Student: The target is Barstar, with the sequence: MHRKLIEKNYIYICKYFEWEEKIKEEIINNSNDVLVVEIECENCKDKQSLMVEIANKLNFPSYFSYNWDSLDECLNDLEWIEFSSLIIVLRDTEYLLANEIYNLGYFYDIISDSLIEWNEGRNCNDYKTLSKIYCVLSTVENLNLLEKELKKCDIQKYI
The starting minibinder is: NLLSESELKDKLAPIFAKMRELFVQIDDGMSEEELEELARQIYEFYVELKEANGEEPMSYEEWVEQQ

Structure prediction before any mutation:
């Protein structure tokens, strides 16, 4: 059975059960150099709690300032993590920034830009050559809604 | 406590989905009045979410400033 994934900007979407029951195990069992980091979107309903969750799961250094600029900076650095391929999984995206939903575009812009910079080799150095980062977004039921949301976030509107 | 974490999650899921459905309707061609109406509708679901969790919602003005 073929999985439906959106491969633009290195962002992929799936249903929760596909990730938990199949995809994660296939990646771990068939790849030696893949690091999987899971972000619990249930802990990310607000901007500040999102910053805390990401910083904890990606081991951000103490100079992280818990704002969009500092997030962008740390995601493009990642010097403190050893990886050849990193998969950042946003689990249950229905909860992501639900209390501050107009901030969703800022977050996806930062993630998408960082994924592009890594996969086009602009963040690599002597110790982290050819490093790749991918993002997986999971949803319980509504892939179509998640897909529409991602398309919307290419063109941001705010109040 | 009247609800388990699972039962509360099941009650909140439709609220999250409705908020996201409204958010995806926002469009470049909308007037300020249309945008305000959508924002007010999203805010009402935010209030519903906070009250379902036993939490105090921000005022509309404060909520807008957080966006």
């Amino acid at each position: 059975m073929h999985r439906k994934l959106i491969e633009k900007n290195y962002i992929y979407i799936c249903k929760y059960f596909e990730w938990e029951e199949k995809i994660k195990e296939e990646i771990i069992n068939n790849s030696n150099d893949v690091l999987v980091v899971e972000i619990e979107c249930e802990n990310c309903k607000d901007k500040q709690s999102l910053m805390v969750e990401i910083a904890n799961k990606l081991n951000f250094p103490s100079y992280f300032s818990y704002n969009w600029d500092s997030l962008d900076e740390c995601l493009n650095d990642l010097e403190w993590i050893e990886f050849s391929s990193l998969i950042i999984v946003l689990r249950d995206t229905e909860y992501l920034l639900a209390n501050e939903i107009y901030n969703l575009g800022y977050f996806y812009d930062i993630i998408s830009d960082s994924l592009i910079e890594w996969n086009e080799g602009r963040n690599c150095n002597d110790y982290k050559t050819l490093s790749k980062i991918y993002c997986v977004l999971s949803t319980v039921e509504n892939l179509n809604l998640l897909e529409k949301e991602l398309k919307k976030c290419d063109i941001q509107k705010y109040i | 406590n009247l609800l388990s974490e699972s039962e509360l999650k099941d009650k909140l899921a439709p609220i999250f989905a409705k908020m996201r459905e409204l958010f995806v309707q926002i469009d470049d061609g909308m007037s300020e009045e249309e945008l305000e109406e959508l924002a007010r509708q999203i805010y009402e679901f935010y209030v519903e979410l906070k009250e379902a969790n036993g939490e105090e919602p921000m005022s509309y003005e404060e909520w807008v400033e957080q966006q």

Tutor: All the structures and binding changes we discuss are computed, not measured.

Student: Give me a call on p.Lys18Ile, p.Glu21Ser, p.Val24Leu and p.Leu49Phe together in the binder: keep, cut, or indifferent?

Tutor: Cut; predicted binding worsens sharply. In the starting design, our baseline, Glu21 and Val24 of helix 1 rest against the target's Leu145, and Val24 also meets its Lys148 and Glu149. Leu49 in helix 2 grazes target Asn99, while Lys18 has no lasting partner. The variant cannot be placed reliably on Barstar, and no single replacement can be blamed.

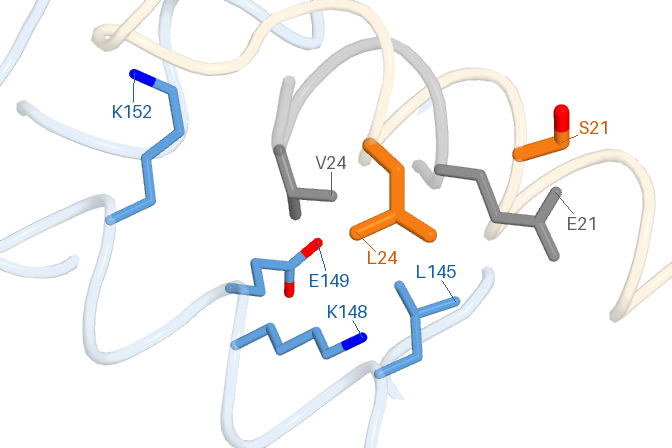
Binder p.Val24Leu and p.Glu21Ser, overlaid on the baseline pose near target Leu145, Lys148, Glu149 and Lys152, with old side chains gray, new ones orange and target residues blue. Here and below, any dashes link polar atoms that lie close in one sampled model; a bond that most other predictions lack is treated as absent in the text.

Student: So if I introduce p.Phe16Thr, p.Arg20Tyr, p.Val24Thr and p.Leu38Met, does binding go down?

Tutor: Yes, it is predicted to drop steeply, with no dependable docking. In the baseline, Phe16 lies against target Lys45, Glu94, Tyr95 and Ala98. Arg20 hydrogen-bonds to the target backbone at Thr93, Glu94 and Leu96 and forms a salt bridge with Glu149. Leu38 makes no steady contact. The variant plausibly gives up both nonpolar surface and a polar anchor.

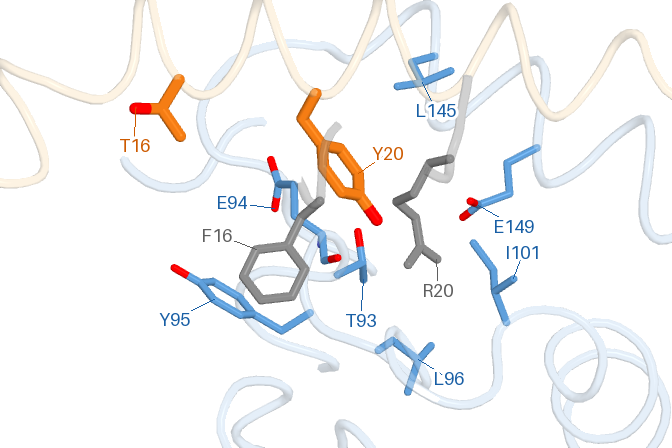
Binder p.Arg20Tyr and p.Phe16Thr, overlaid on the baseline pose near target Thr93, Glu94, Tyr95, Leu96 and Glu149.

Student: Does p.Arg20Tyr alone reduce how well the binder holds onto the target?

Tutor: Yes, the predicted hold is greatly reduced, and again no clear binding position emerges. Arginine's positively charged tip can donate hydrogen bonds to several backbone carbonyls while pairing with a carboxylate such as the target's Glu149. Tyrosine is neutral and stiffer, so it probably cannot sustain that network.

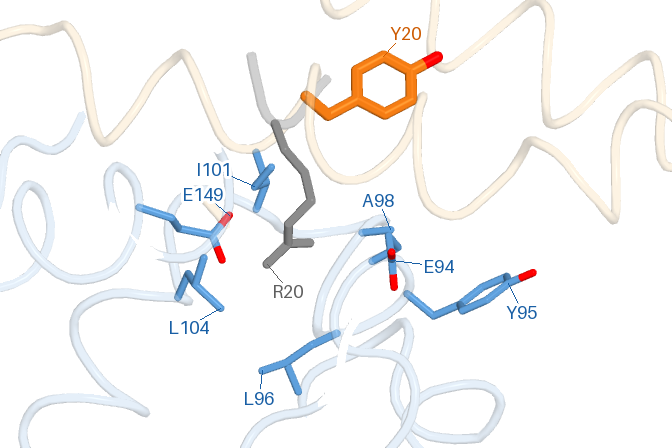
Binder p.Arg20Tyr, overlaid on the baseline pose near target Glu94, Leu96, Ile101 and Glu149.

Student: I only have budget for variants that improve binding. Does p.Leu49Phe qualify?

Tutor: It qualifies; predicted binding goes up, making this the baseline. Where leucine only brushed target Asn99, phenylalanine leans on target Lys45. The larger ring likely reaches the lysine's hydrocarbon stem. Elsewhere, binder Leu12 gains contact with target Tyr95, and binder Gln67 hydrogen-bonds to the backbone of Asn99. The target's Lys152 trades binder Ile26 for Val24.

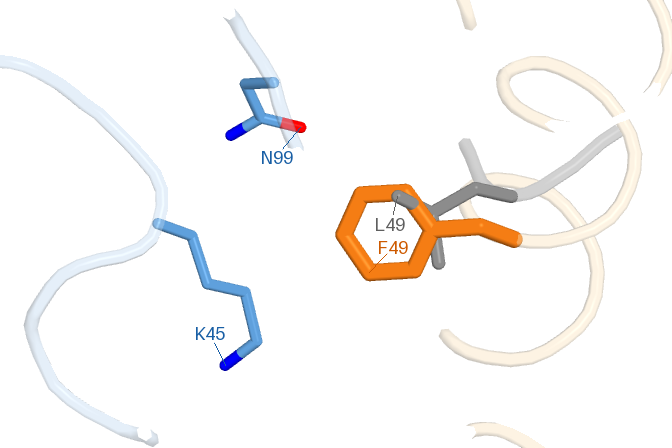
Binder p.Leu49Phe with target Lys45 and Asn99.

Student: Does p.Glu55Arg turn this into a better or a worse binder?

Tutor: A much worse one, by prediction, with no trustworthy docking. Binder Glu55 sits in a loop without a stable target partner, so the contacts don't explain this charge reversal's effect.

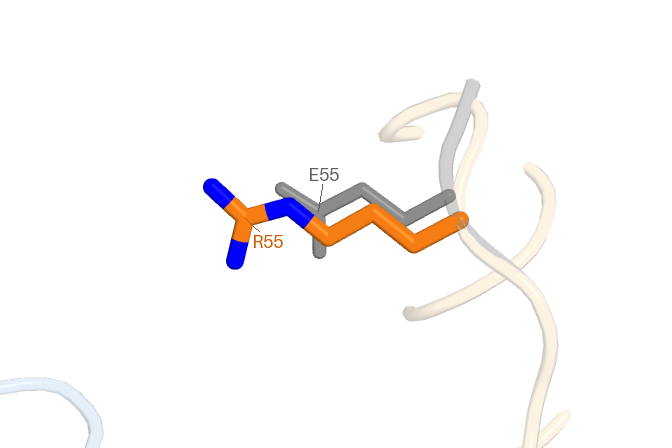
Binder p.Glu55Arg, with no target residue close enough to draw.

Student: Your call on p.Phe16Ala, p.Arg20Val, p.Ile42Thr and p.Tyr46Lys: keep, cut, or indifferent?

Tutor: Cut; computed binding is far worse, and the placement is uncertain. Besides shrinking Phe16 and removing Arg20's polar tip, this alters helix 2, where Ile42 meets target Tyr102 and Tyr46 meets target Asn99. Both helices probably lose useful surface, but I can't apportion the damage.

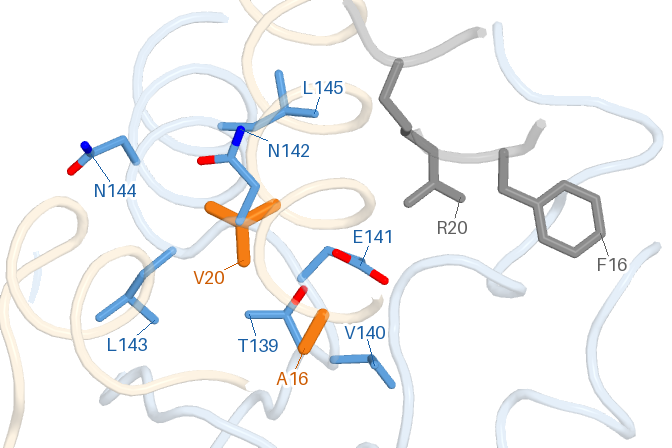
Binder p.Arg20Val and p.Phe16Ala, overlaid on the baseline pose near target Val140, Glu141, Asn142 and Leu145.

Student: If I introduce p.Phe16Tyr, p.Ala17Met, p.Phe23Lys and p.Ile42Val, does binding go down?

Tutor: Yes, it falls heavily in the prediction, which finds no convincing complex. Binder Phe23 normally lies against target Ile101, Leu104 and Lys152, a largely greasy setting that may reject another positive charge. But the variant also adds a hydroxyl at 16, enlarges Ala17 beside target Leu145 and shortens Ile42, so that is only one candidate.

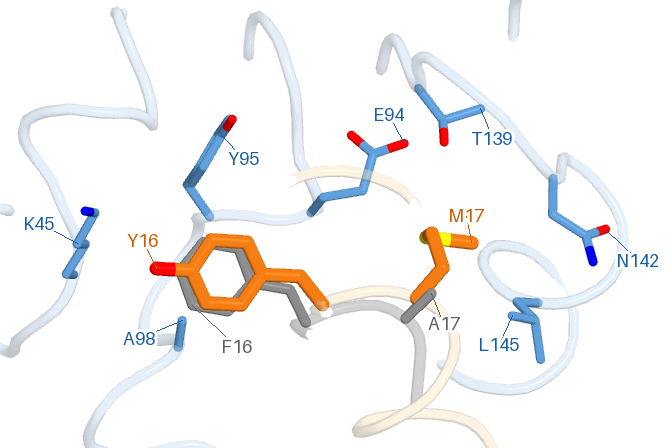
Binder p.Phe16Tyr and p.Ala17Met with target Glu94, Tyr95, Ala98 and Leu145.

Student: Do p.Lys9Gln, p.Asp28Gly, p.Phe49Leu and p.Gln67Ile together weaken the hold?

Tutor: Yes, the modelled hold is much weaker, and the binder's position is unresolved. Glutamine cannot make Lys9's salt bridges to target Glu42 and Asp92. Isoleucine lacks the amide of Gln67, which hydrogen-bonds to the target backbone at Asn99, Ile101 and Tyr102. The helpful ring at 49 goes too, while loop residue Asp28 has no regular contact to lose. Any of these could contribute.

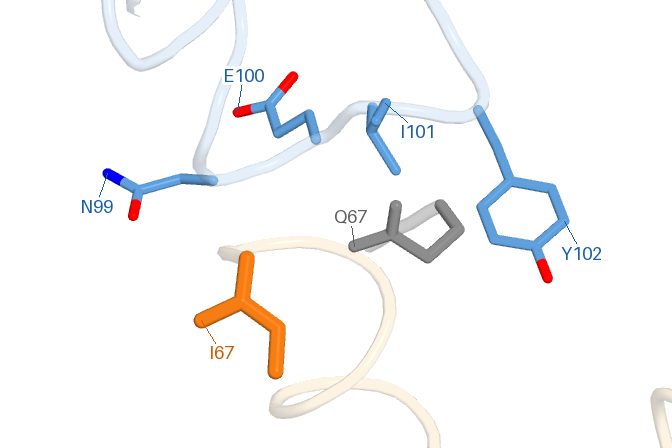
Binder p.Gln67Ile, overlaid on the baseline pose near target Asn99, Glu100, Ile101 and Tyr102.

Student: Does p.Val24Gln earn a place in my budget by improving binding?

Tutor: It doesn't; predicted binding goes far down, without a credible docking. Binder Val24 nestles among target Leu145, Glu149 and Lys152. Although the latter two have charged tips, their stems are nonpolar, so a polar amide may suit this spot poorly.

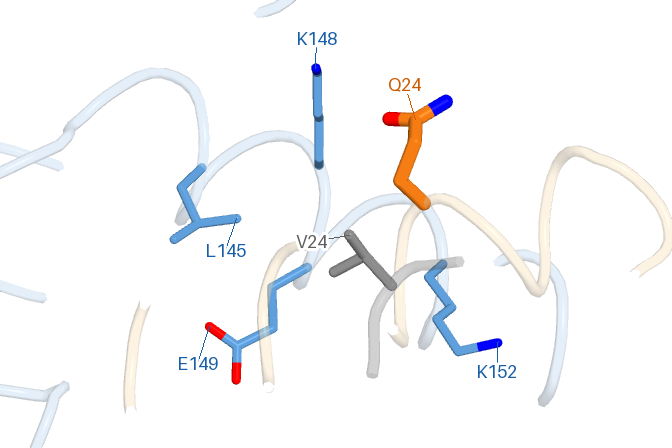
Binder p.Val24Gln, overlaid on the baseline pose near target Leu145, Lys148, Glu149 and Lys152.

Student: Would p.Ala13Ile make a better or a worse binder?

Tutor: A far better one, the prediction says, and it becomes the baseline. Alanine at this helix 1 position makes no consistent contact, whereas isoleucine reaches target Glu94, Tyr95, Val140 and Glu141. The branched hydrocarbon seems to fill space that a methyl group leaves empty, outweighing the loss of binder Leu12's contact with Tyr95.

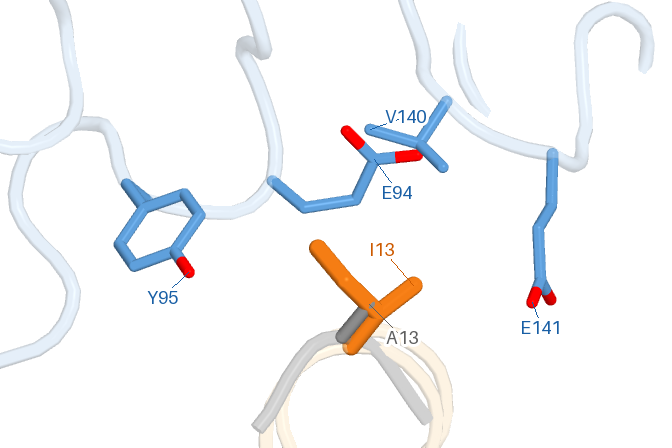
Binder p.Ala13Ile with target Glu94, Tyr95, Val140 and Glu141.

Student: Give me a call on p.Val24Leu by itself: keep, cut, or indifferent?

Tutor: Cut; predicted binding worsens greatly. Leucine keeps target Glu149 and Lys152, adds Lys148 and makes a backbone hydrogen bond with Lys152. However, it loses Leu145, and binder Phe23 parts from Lys152. The longer side chain may sit awkwardly in this particular baseline, despite its new contacts.

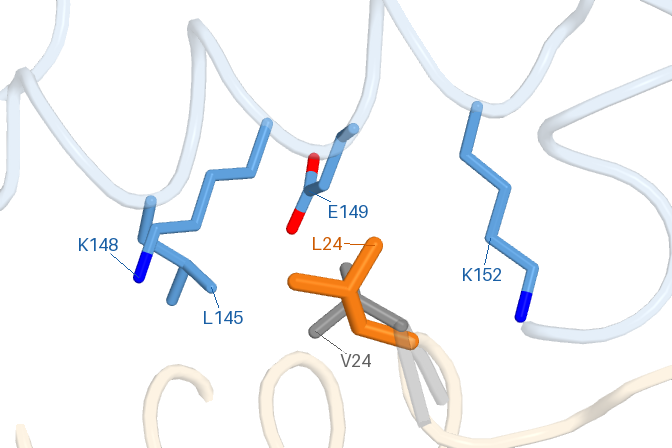
Binder p.Val24Leu with target Leu145, Lys148, Glu149 and Lys152.

Student: So if I introduce p.Arg20Met, does binding go down?

Tutor: Yes, a large drop is predicted, and the docking becomes unreliable. Methionine is long and flexible like arginine, but cannot donate side-chain hydrogen bonds to the target backbone or pair with its Glu149. Taken with the tyrosine result, this suggests that the charged tip matters, beyond mere bulk.

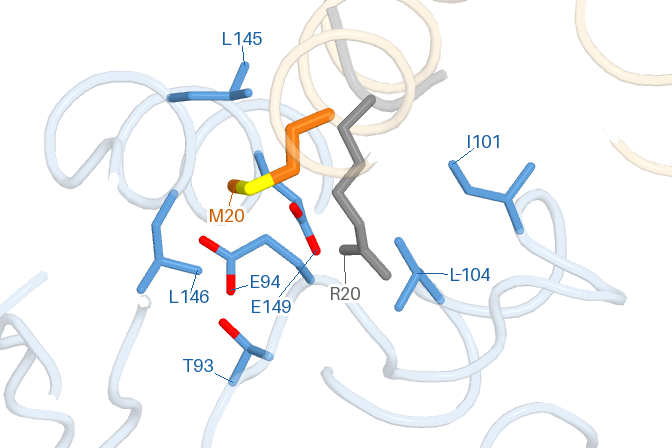
Binder p.Arg20Met, overlaid on the baseline pose near target Thr93, Glu94, Leu145 and Glu149.

Student: With Ile13 now present, does p.Glu55Arg reduce the hold?

Tutor: Yes, the computed hold is again greatly reduced. This time the binder docks, but neither residue at 55 steadily touches the target. An effect on the binder's own fold or charge is conceivable, though the contacts give no answer.

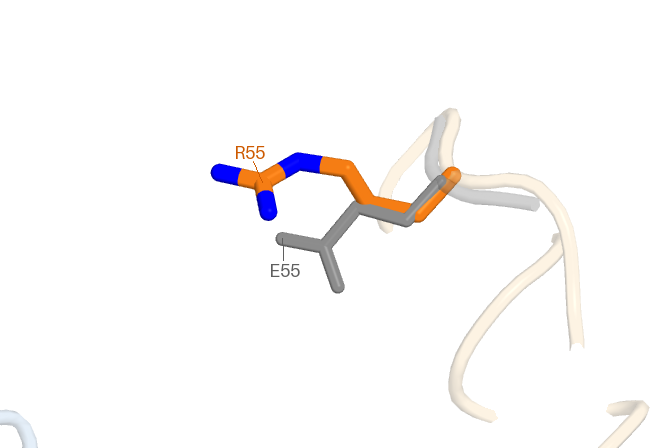
Binder p.Glu55Arg, with no target residue within drawing range.

Student: I can only afford improvements. Does p.Gln25Glu qualify?

Tutor: It doesn't; predicted binding goes down a long way. Neither side chain at this helix 1 position keeps a target contact, yet the binder shifts. Its Lys9, Arg20 and Val24 lose touch with target Tyr95, Leu145 and Lys152, respectively. Why the added negative charge moves it is unclear.

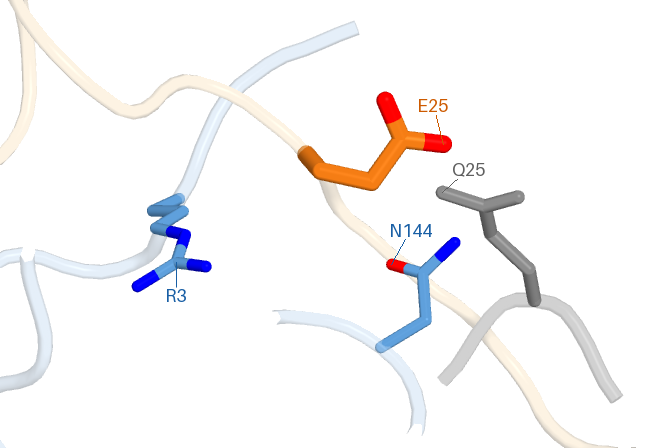
Binder p.Gln25Glu near target Arg3 and Asn144, with the old binder overlaid on the new pose.

Student: Do p.Lys9Arg, p.Leu12Gln, p.Phe16Gly and p.Val24Leu make a better or a worse binder?

Tutor: Neither; it stays comparable in the prediction, and the baseline stands. Arg9 retains the salt bridge to target Asp92 but leaves Tyr95, which Gln12 now meets. Glycine gives up nearly all of Phe16's contacts, while binder Met19 reaches target Ala98. Binder Arg20 loses its hydrogen bond to Glu94 and gains one to Tyr108. Leu24 now touches target Leu145 as well as Lys148 and Glu149. Gains and losses may cancel, and the ring at 16 looks dispensable in this combination.

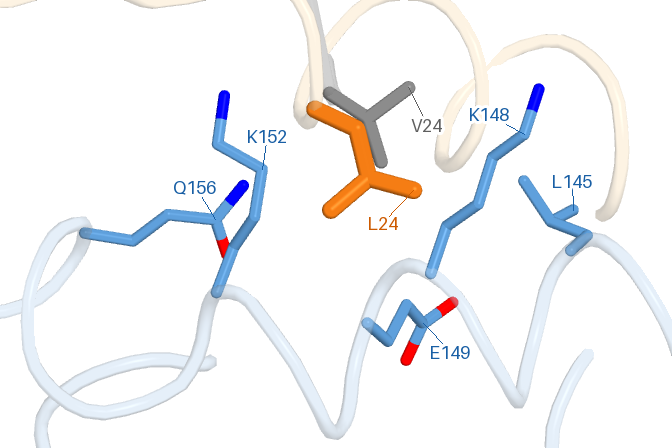
Binder p.Val24Leu with target Leu145, Lys148, Glu149, Lys152 and Gln156.

Student: And p.Gln66Arg: keep, cut, or indifferent?

Tutor: Indifferent; predicted binding is about flat, so the baseline is unchanged. Gln66 in helix 3 only skims target Glu100 and Asn103, whereas arginine forms salt bridges with Asp46 and Glu100. Exposed charge pairs often yield little, because water already satisfies both partners, and that may apply here.

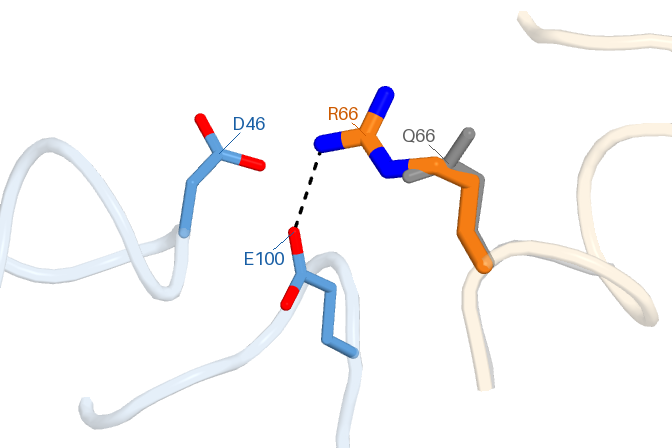
Binder p.Gln66Arg with target Asp46 and Glu100.

Student: If I introduce p.Lys9Arg, p.Phe16Leu, p.Val24Leu and p.Gln66Arg, does binding go down?

Tutor: No, it is predicted to go up, and all four are carried forward. Arg9 bridges to target Glu42 as well as Asp92 and touches Val140, though it leaves Tyr95 and approaches the like-charged Arg91. Leu16 retains target Glu94 and Tyr95, ceding Ala98 to binder Met19. Leu24 spans target Leu145, Lys148, Glu149 and Lys152, with a backbone hydrogen bond to the last, and Arg66 again pairs with Asp46 and Glu100. Binder Phe23 loses Lys152, and binder Phe49 and Lys50 lose Asn99.

Leu24 is harmful alone, yet tolerated in both variants with Arg9 and a smaller residue at 16. Those changes may let helix 1 settle differently, but no one replacement can take the credit.

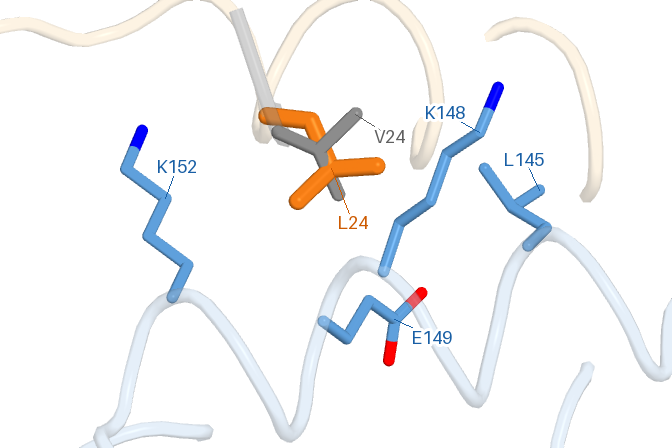
Binder p.Val24Leu beside target Leu145, Lys148, Glu149 and Lys152.

Student: Which design is best overall?

Tutor: That last variant, whose interface is modelled with confidence and whose predicted binding is far better than the start's. It carries p.Lys9Arg, p.Ala13Ile, p.Phe16Leu, p.Val24Leu, p.Leu49Phe and p.Gln66Arg: NLLSESELRDKLIPILAKMRELFLQIDDGMSEEELEELARQIYEFYVEFKEANGEEPMSYEEWVERQ

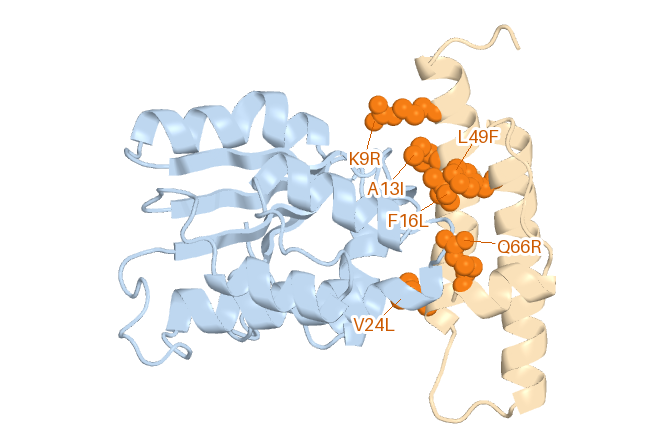
The whole final complex, with the target pale blue, the binder pale orange and side chains differing from the start as orange spheres.

Student: So what does Barstar want from a binder?

Tutor: The predictions favor arginine at binder position 20, linking the target backbone at Thr93, Glu94 and Leu96 with Glu149. They favor a branched hydrophobe at 13, against Tyr95 and Val140, and an aromatic ring at 49, against Lys45. Each is supported by single replacements.

Less directly, they favor a positive charge at 9 facing Glu42 and Asp92, and nonpolar side chains at 23 and 42 against the patch around Ile101 and Tyr102. Gln67 supplies hydrogen bonds to the backbone there. Position 24 suits valine, or leucine with suitable accompanying changes, while 16 can be leucine in the same combination. Arginine at 66 adds little alone.

They argue against neutral residues at 20, glutamine at 24, arginine at 55 and glutamate at 25. The last two show that even positions without steady target contacts are not automatically free to change.